The target was a bacterial carrier domain-containing protein. Its binding site was a mostly helical surface, with neighboring loops, that mixed hydrophobic and acidic side chains. The binder was a nanobody, numbered sequentially along its chain, as was the target. No measurements of binding entered this work; every structure and effect was predicted.

Target sequence: MIFEKLLTVFREVFLDEDLQIDGSTTAQDIPGWDSFVHVTLMVKVEETFGVQFDDDEIGGLADVGELQQLIAGKLG

Starting nanobody: QVQLQESGGGLVQAGGSLRLSCAASGRTIDDYTVAWFRQTPGKEREFVAAINLSDGRTLYADSVKGRLTISRGNAKNTVSLQMNVLKPDDTAVYYCAADSPRSGRYFEYWGQGTQVTVSS

Backbone model:
């Protein structure tokens, strides 16, 4: 559920319908994941899941797995 | 190592306009992402707009789309936020933030904020 929607968001943001990710995926693993793309990704995730992140939550993410856990926590 | 300073805030009537500026010192920010956030008392800081200074791409929150424009400023090392058709709901402290393309921390640098107050 969360992961499937999250994968869709990643594919849209990176313009790559074949992109594969898992919980250990980091910004270094995906070409083009710069700070602007990161902001785009976080905004798109907020819209998709109806949640809101603060700057500390955004800045502490090590990988997609932490993002997934953060989303789950926000959804309650 | 980068210092950001916002300016241009103030009191304006609903429907009016303001132009905010974010000036950076310490380093050139030619390839940084610069964003504006805003915060009202009792709420979390929310994203407003961002610009990638290396290629000019922009992103806007849905709540401001079509009314606000982020752009590279006229002065060196500045970013502007043109705010049109302002509503009382736009009342907030506006912060600029910047992030290098190679930072492991997103929005490492923040300004002190400038107050925008929109009266009905």
């Amino acid at each position: 559920m969360i992961f499937e929607k999250l994968l869709t968001v990643f594919r849209e943001v990176f313009l790559d319908e074949d992109l594969q990710i898992d919980g250990s995926t980091t910004a270094q693993d995906i070409p083009g994941w710069d700070s602007f793309v990161h902001v785009t990704l976080m905004v798109k995730v907020e819209e998709t899941f109806g949640v809101q992140f603060d700057d500390d939550e955004i800045g502490g993410l090590a990988d997609v797995g932490e993002l997934q856990q953060l989303i789950a926590g926000k959804l309650g | 190592q980068v210092q950001l300073q916002e300016s241009g805030g103030g009191l304006v009537q609903a429907g009016g306009s303001l132009r905010l500026s974010c000036a950076a010192s310490g380093r050139t920010i030619d390839d940084y992402t610069v964003a504006w956030f805003r915060q009202t008392p009792g709420k979390e800081r929310e994203f407003v707009a961002a610009i990638n200074l290396s290629d000019g791409r922009t992103l806007y929150a849905d709540s401001v789309k079509g009314r606000l424009t982020i752009s590279r400023g006229n002065a060196k090392n500045t970013v502007s936020l043109q705010m049109n058709v302002l509503k009382p709901d736009d009342t907030a402290v506006y912060y600029c933030a910047a992030d290098s393309p190679r930072s492991g921390r997103y929005f490492e640098y923040w300004g002190q904020g400038t107050q925008v107050t929109v009266s009905s």

The starting design was the first baseline, and each step mutated the best design so far.

Step 1 was I51L in CDR2, where Ile51 only grazed the target's Phe36. The variant was predicted to be on par with the baseline. Leucine stayed just as peripheral, and new contacts from binder Ala50 to target Phe36 and binder Asp99 to target Ser35 brought no evident benefit.

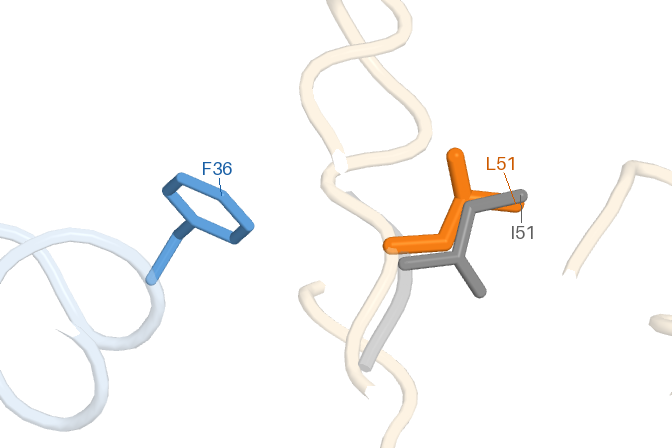
Close-up of I51L beside target Phe36, with the old side chain gray, the new one orange and target residues blue. Here and below, any dashes link polar atoms that lie close in one sampled model; only those that persist from model to model count as bonds in the text.

Step 2, S100Y, replaced a CDR3 serine that brushed the target's Ser35. It was predicted to be neutral for binding. The ring found no further contact, although binder Tyr106 gained a backbone hydrogen bond to target Gly59.

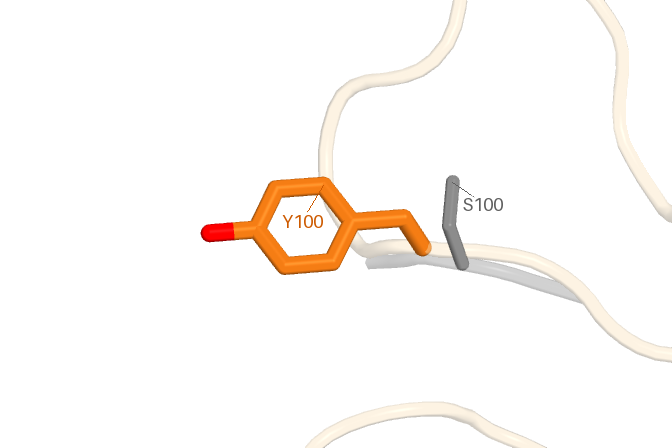
Close-up of S100Y, with no target residue near enough to draw.

Step 3 was N52D in CDR2, where Asn52 lay against the target's Phe36. Its computed effect on binding was neutral. Aspartate kept that contact, and its proximity to the like-charged target Asp34 was apparently tolerated.

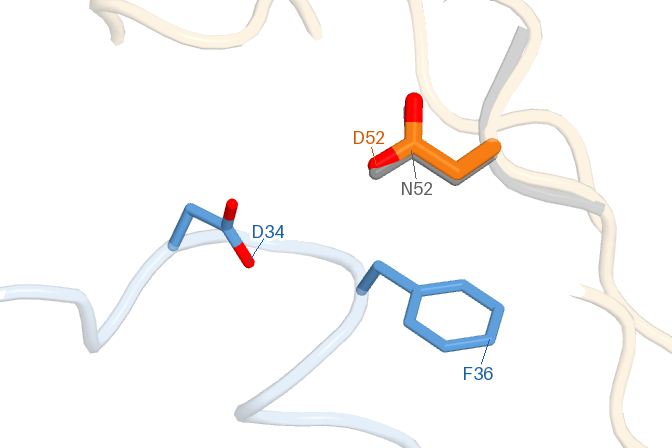
Close-up of N52D with target Asp34 and Phe36.

Step 4, S100T/P101M, changed two CDR3 residues that skimmed the target's Ser35, with Pro101 also near target Asp34. The modelled association seemed to hold. Methionine reached target Ser35 and His38 while threonine stayed marginal, so added contact did not amount to a gain.

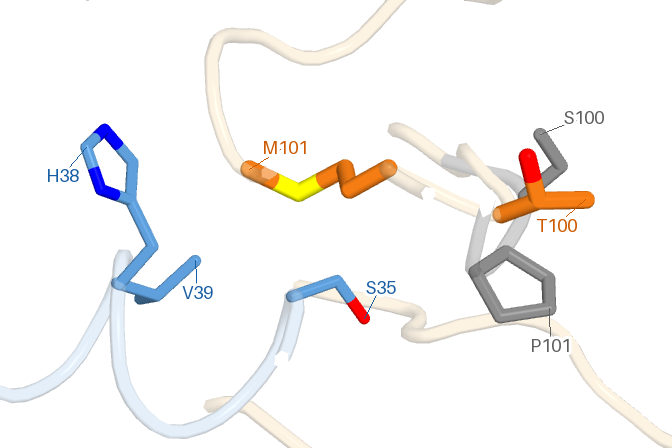
Close-up of S100T/P101M with target Ser35, His38 and Val39, the old binder laid onto the new pose.

Step 5, Y106V, removed a CDR3 ring that rested on the target's Ile58. The binder's grip was expected to stay the same. Valine met target His38 instead, suggesting that the ring contributed little in this pose.

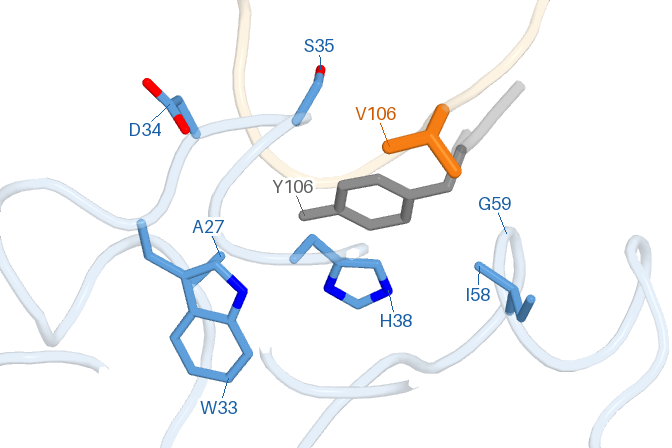
Close-up of Y106V amid target residues including His38 and Ile58.

Step 6, Y106G, took away the same Ile58-contacting side chain entirely. This variant too was predicted to match the baseline. Glycine hardly reached the target, but new hydrogen bonds from binder Asp99 and Gly104 to target Ser35 may have offset that and the loss of one from binder Thr33.

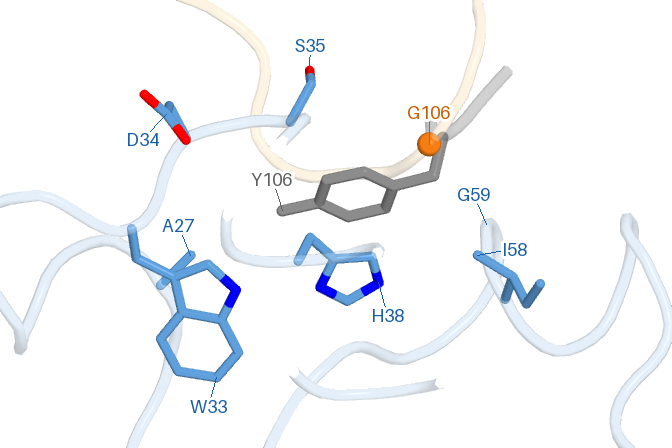
Close-up of Y106G amid target residues including Ser35, His38 and Gly59.

Step 7 was L59H in CDR2, where Leu59 spanned the target's Phe36, Val39, Thr40 and Val43. It was computed to be neutral for binding. Histidine kept all of these but Val39, so its ring seemed an adequate substitute here.

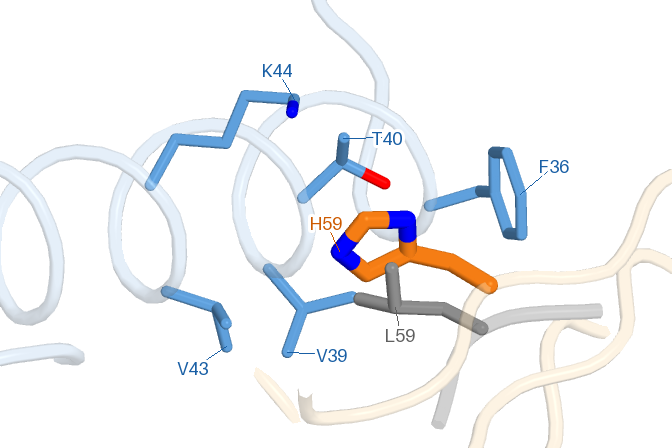
Close-up of L59H with target Phe36, Val39, Thr40, Val43 and Lys44.

Step 8, S100L, returned to the serine at the edge of the target's Ser35. The predicted effect was neutral. Like tyrosine and threonine, leucine made almost no contact, suggesting that this side chain lay outside the working interface.

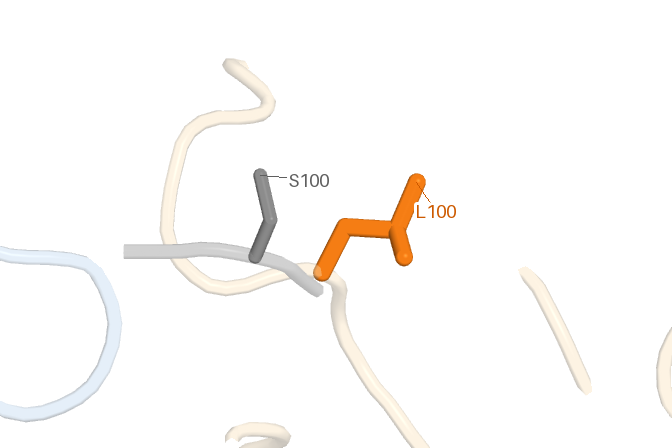
Close-up of S100L, with no target residue within drawing range.

Step 9 was T33D in CDR1. Thr33 hydrogen-bonded to the target's Ser35 and Phe36 backbone, and leaned on Phe36. The modelled association appeared unchanged. The pose shifted, but aspartate reproduced all three interactions, which probably explained the tie. The starting design remained the baseline.

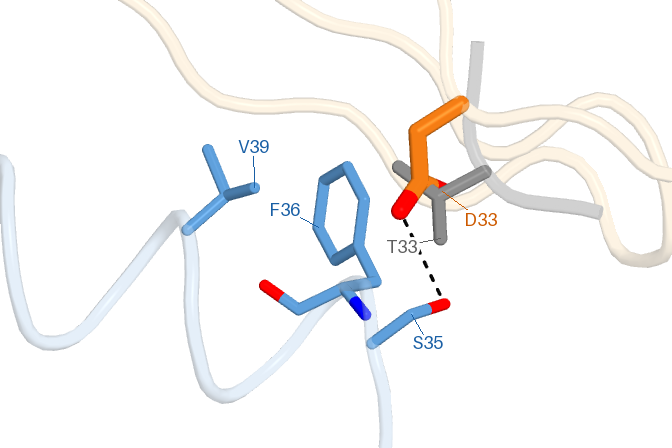
Close-up of T33D with target Ser35, Phe36 and Val39.

Step 10, F107W, enlarged a CDR3 ring that sat on the target's Val39. The binder's hold was predicted to tighten, and this became the baseline. Tryptophan still covered Val39, but the pose shifted. Binder Arg105 formed a salt bridge with target Asp55, binder Tyr106 reached target Met42, and framework Glu44 met target Gln52. Binder Thr33 lost its bond to target Ser35, and binder Leu59 left target Phe36. The larger ring probably helped by reseating the nanobody.

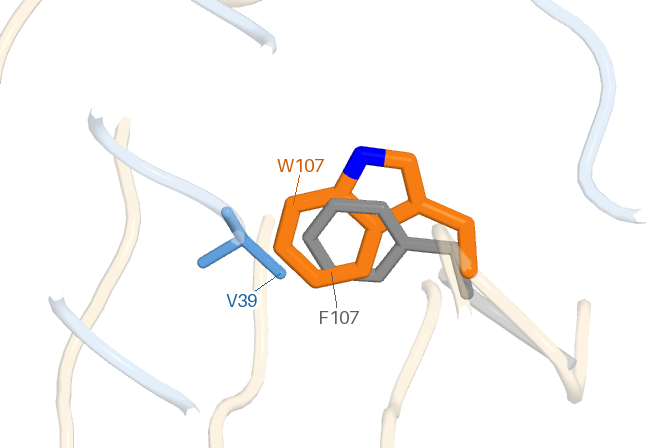
Close-up of F107W with target Val39, the old binder laid onto the new pose.

Step 11, R102E, reversed the charge of a CDR3 residue that only grazed the target's Ser35. The variant was predicted to be a far better binder and was carried forward. Glutamate made no steady target contact. Binder Tyr106 gained a backbone hydrogen bond with target Asp55, while binder Asp99 came close to that same acid. An indirect effect on the loop was plausible, but the contacts did not explain so large a gain.

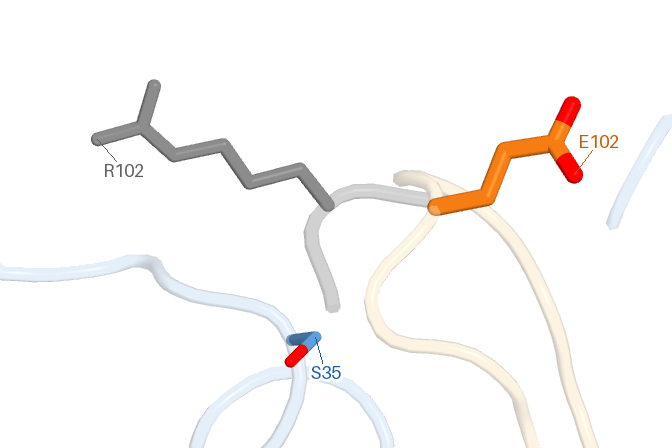
Close-up of R102E with target Ser35.

Step 12 was R57L in CDR2, where Arg57 formed a salt bridge with the target's Asp34 and lay against its Phe36. The mutation was predicted to be strongly detrimental. Leucine still touched Phe36, but the salt bridge was gone and the binder took a different pose, suggesting that the charge pair had anchored it.

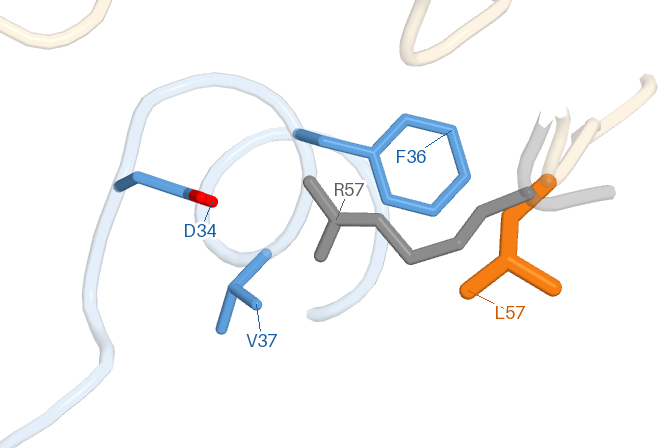
Close-up of R57L with target Asp34, Phe36 and Val37.

Step 13 was L59M, at a leucine that by then contacted the target's Thr40 and Val43. The computed effect on binding was detrimental. Methionine kept only Thr40, and binder Tyr106 lost its backbone-to-backbone bond with target Asp55. Histidine had been tolerated in the earlier pose while retaining Val43, so the flexible methionine may simply have fitted this patch less well.

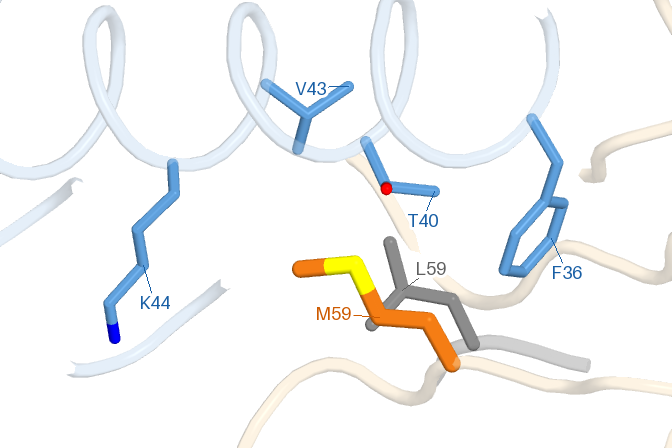
Close-up of L59M with target Phe36, Thr40, Val43 and Lys44.

Step 14 was P101N/R105H in CDR3. Pro101 brushed the target's Ser35, and Arg105 paired with its Asp55. The modelled association seemed to deteriorate sharply. Asparagine hydrogen-bonded to Ser35 and touched target Asp34, but histidine made no steady contact. The pose shifted, framework Arg45 took over the bridge to Asp55, and framework Glu44 approached the like-charged target Asp54. Losing either the arginine's charge or the proline's rigidity could have been responsible; the two were not separated.

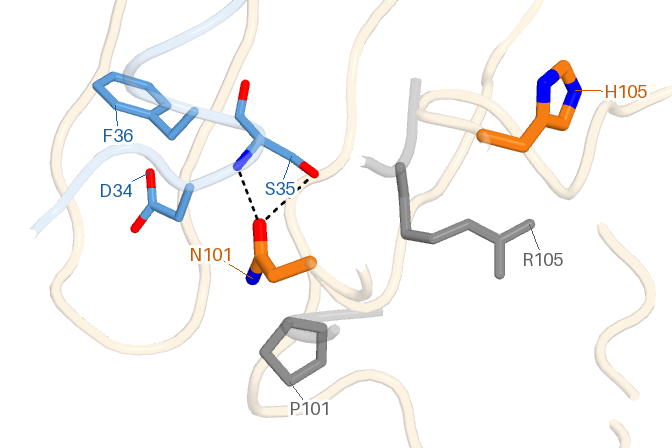
Close-up of P101N/R105H with target Asp34, Ser35 and Phe36, the old binder laid onto the new pose.

Step 15 was Y106R. In this baseline Tyr106 nestled among the target's Val39, Met42, Val43, Glu46, Phe53 and Ile58. It hydrogen-bonded to target Glu46 and the Val43 backbone, and through its own backbone to target Asp55. The binder's hold was expected to loosen greatly. Arginine kept only Ile58, and the pose shifted. A charged chain probably could not replace a ring in this largely hydrophobic pocket. Valine and glycine had likely been tolerated because tyrosine did not occupy the pocket in the starting pose.

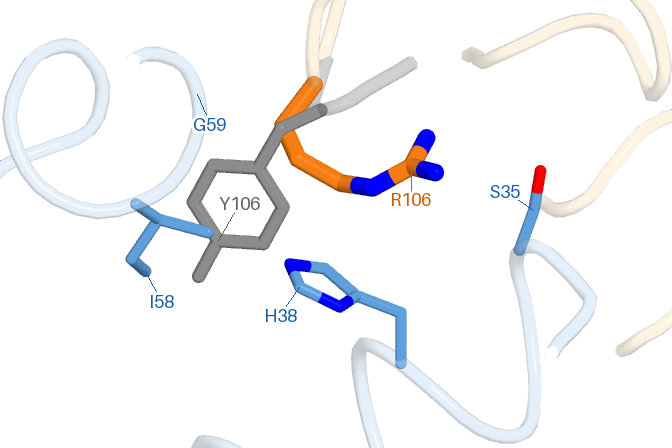
Close-up of Y106R with target Ser35, His38, Ile58 and Gly59, the old binder laid onto the new pose.

Step 16, R57Y, put a ring in place of the arginine that engaged the target's Asp34 and Phe36. The variant was predicted to be a far poorer binder. It could not be placed reliably on the target, so its contacts were unknown. Both replacements tried here lacked a positive charge, again pointing to the salt bridge.

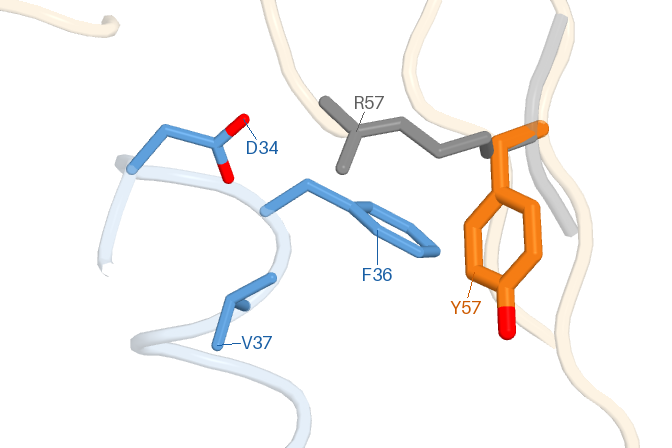
Close-up of R57Y with target Asp34, Phe36 and Val37, the variant laid onto the earlier design's pose.

Step 17 was I51T/D99A. In CDR2, Ile51 skimmed the target's Phe36, and in CDR3, Asp99 sat near the like-charged target Asp55. The pair was predicted to be beneficial for binding and was kept. Threonine remained peripheral, and alanine lightly touched target Val39. Binder Thr33 gained contact with Val39 and binder Leu59 with target Lys44, while binder Tyr106 traded its backbone-to-backbone bond with Asp55 for packing against it. Relief of charge repulsion was a plausible reason, though neither mutation was tried alone.

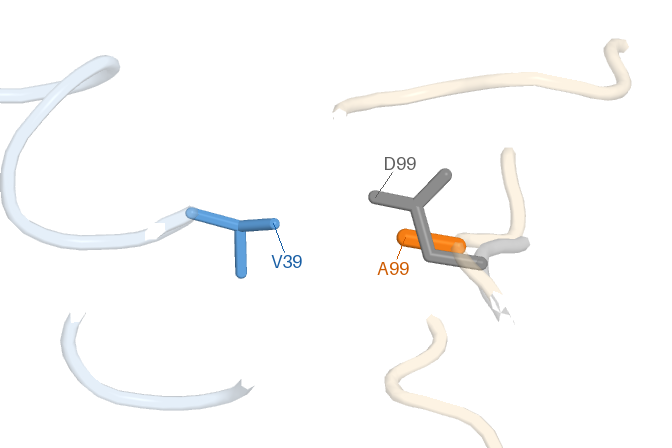
Close-up of D99A with target Val39.

The best design carried I51T/D99A/R102E/F107W. It was predicted to bind far better than the start, with a confidently modelled interface.

Final nanobody: QVQLQESGGGLVQAGGSLRLSCAASGRTIDDYTVAWFRQTPGKEREFVAATNLSDGRTLYADSVKGRLTISRGNAKNTVSLQMNVLKPDDTAVYYCAAASPESGRYWEYWGQGTQVTVSS

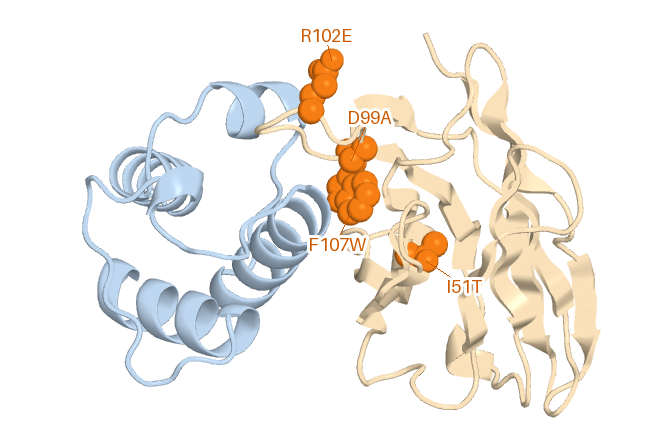
The whole final complex, with the target pale blue, the binder pale orange and side chains that differ from the start as orange spheres.

The predictions favored an aromatic core in CDR3, with Trp107 over the target's Val39 and Val43, and Tyr106 filling the adjacent pocket while hydrogen-bonding to target Glu46. Around it they favored positive charges facing the target's acids: Arg57 at Asp34 and, less cleanly demonstrated, Arg105 at Asp55 and framework Arg45 at Glu46. Binder Leu59 suited the patch at target Thr40 and Lys44, while binder Thr33 and Asn52 covered target Phe36. Away from direct contact, glutamate was preferred over arginine at binder position 102.

The predictions argued against removing the charge at binder position 57, or placing arginine at 106 or methionine at 59, and extra bulk at 100 offered nothing. A small neutral residue seemed preferable to an acid at 99, although binder Glu108 remained near target Asp55, so like charges were not always prohibitive. Tolerance seen in one pose was a poor guide once the binder had moved.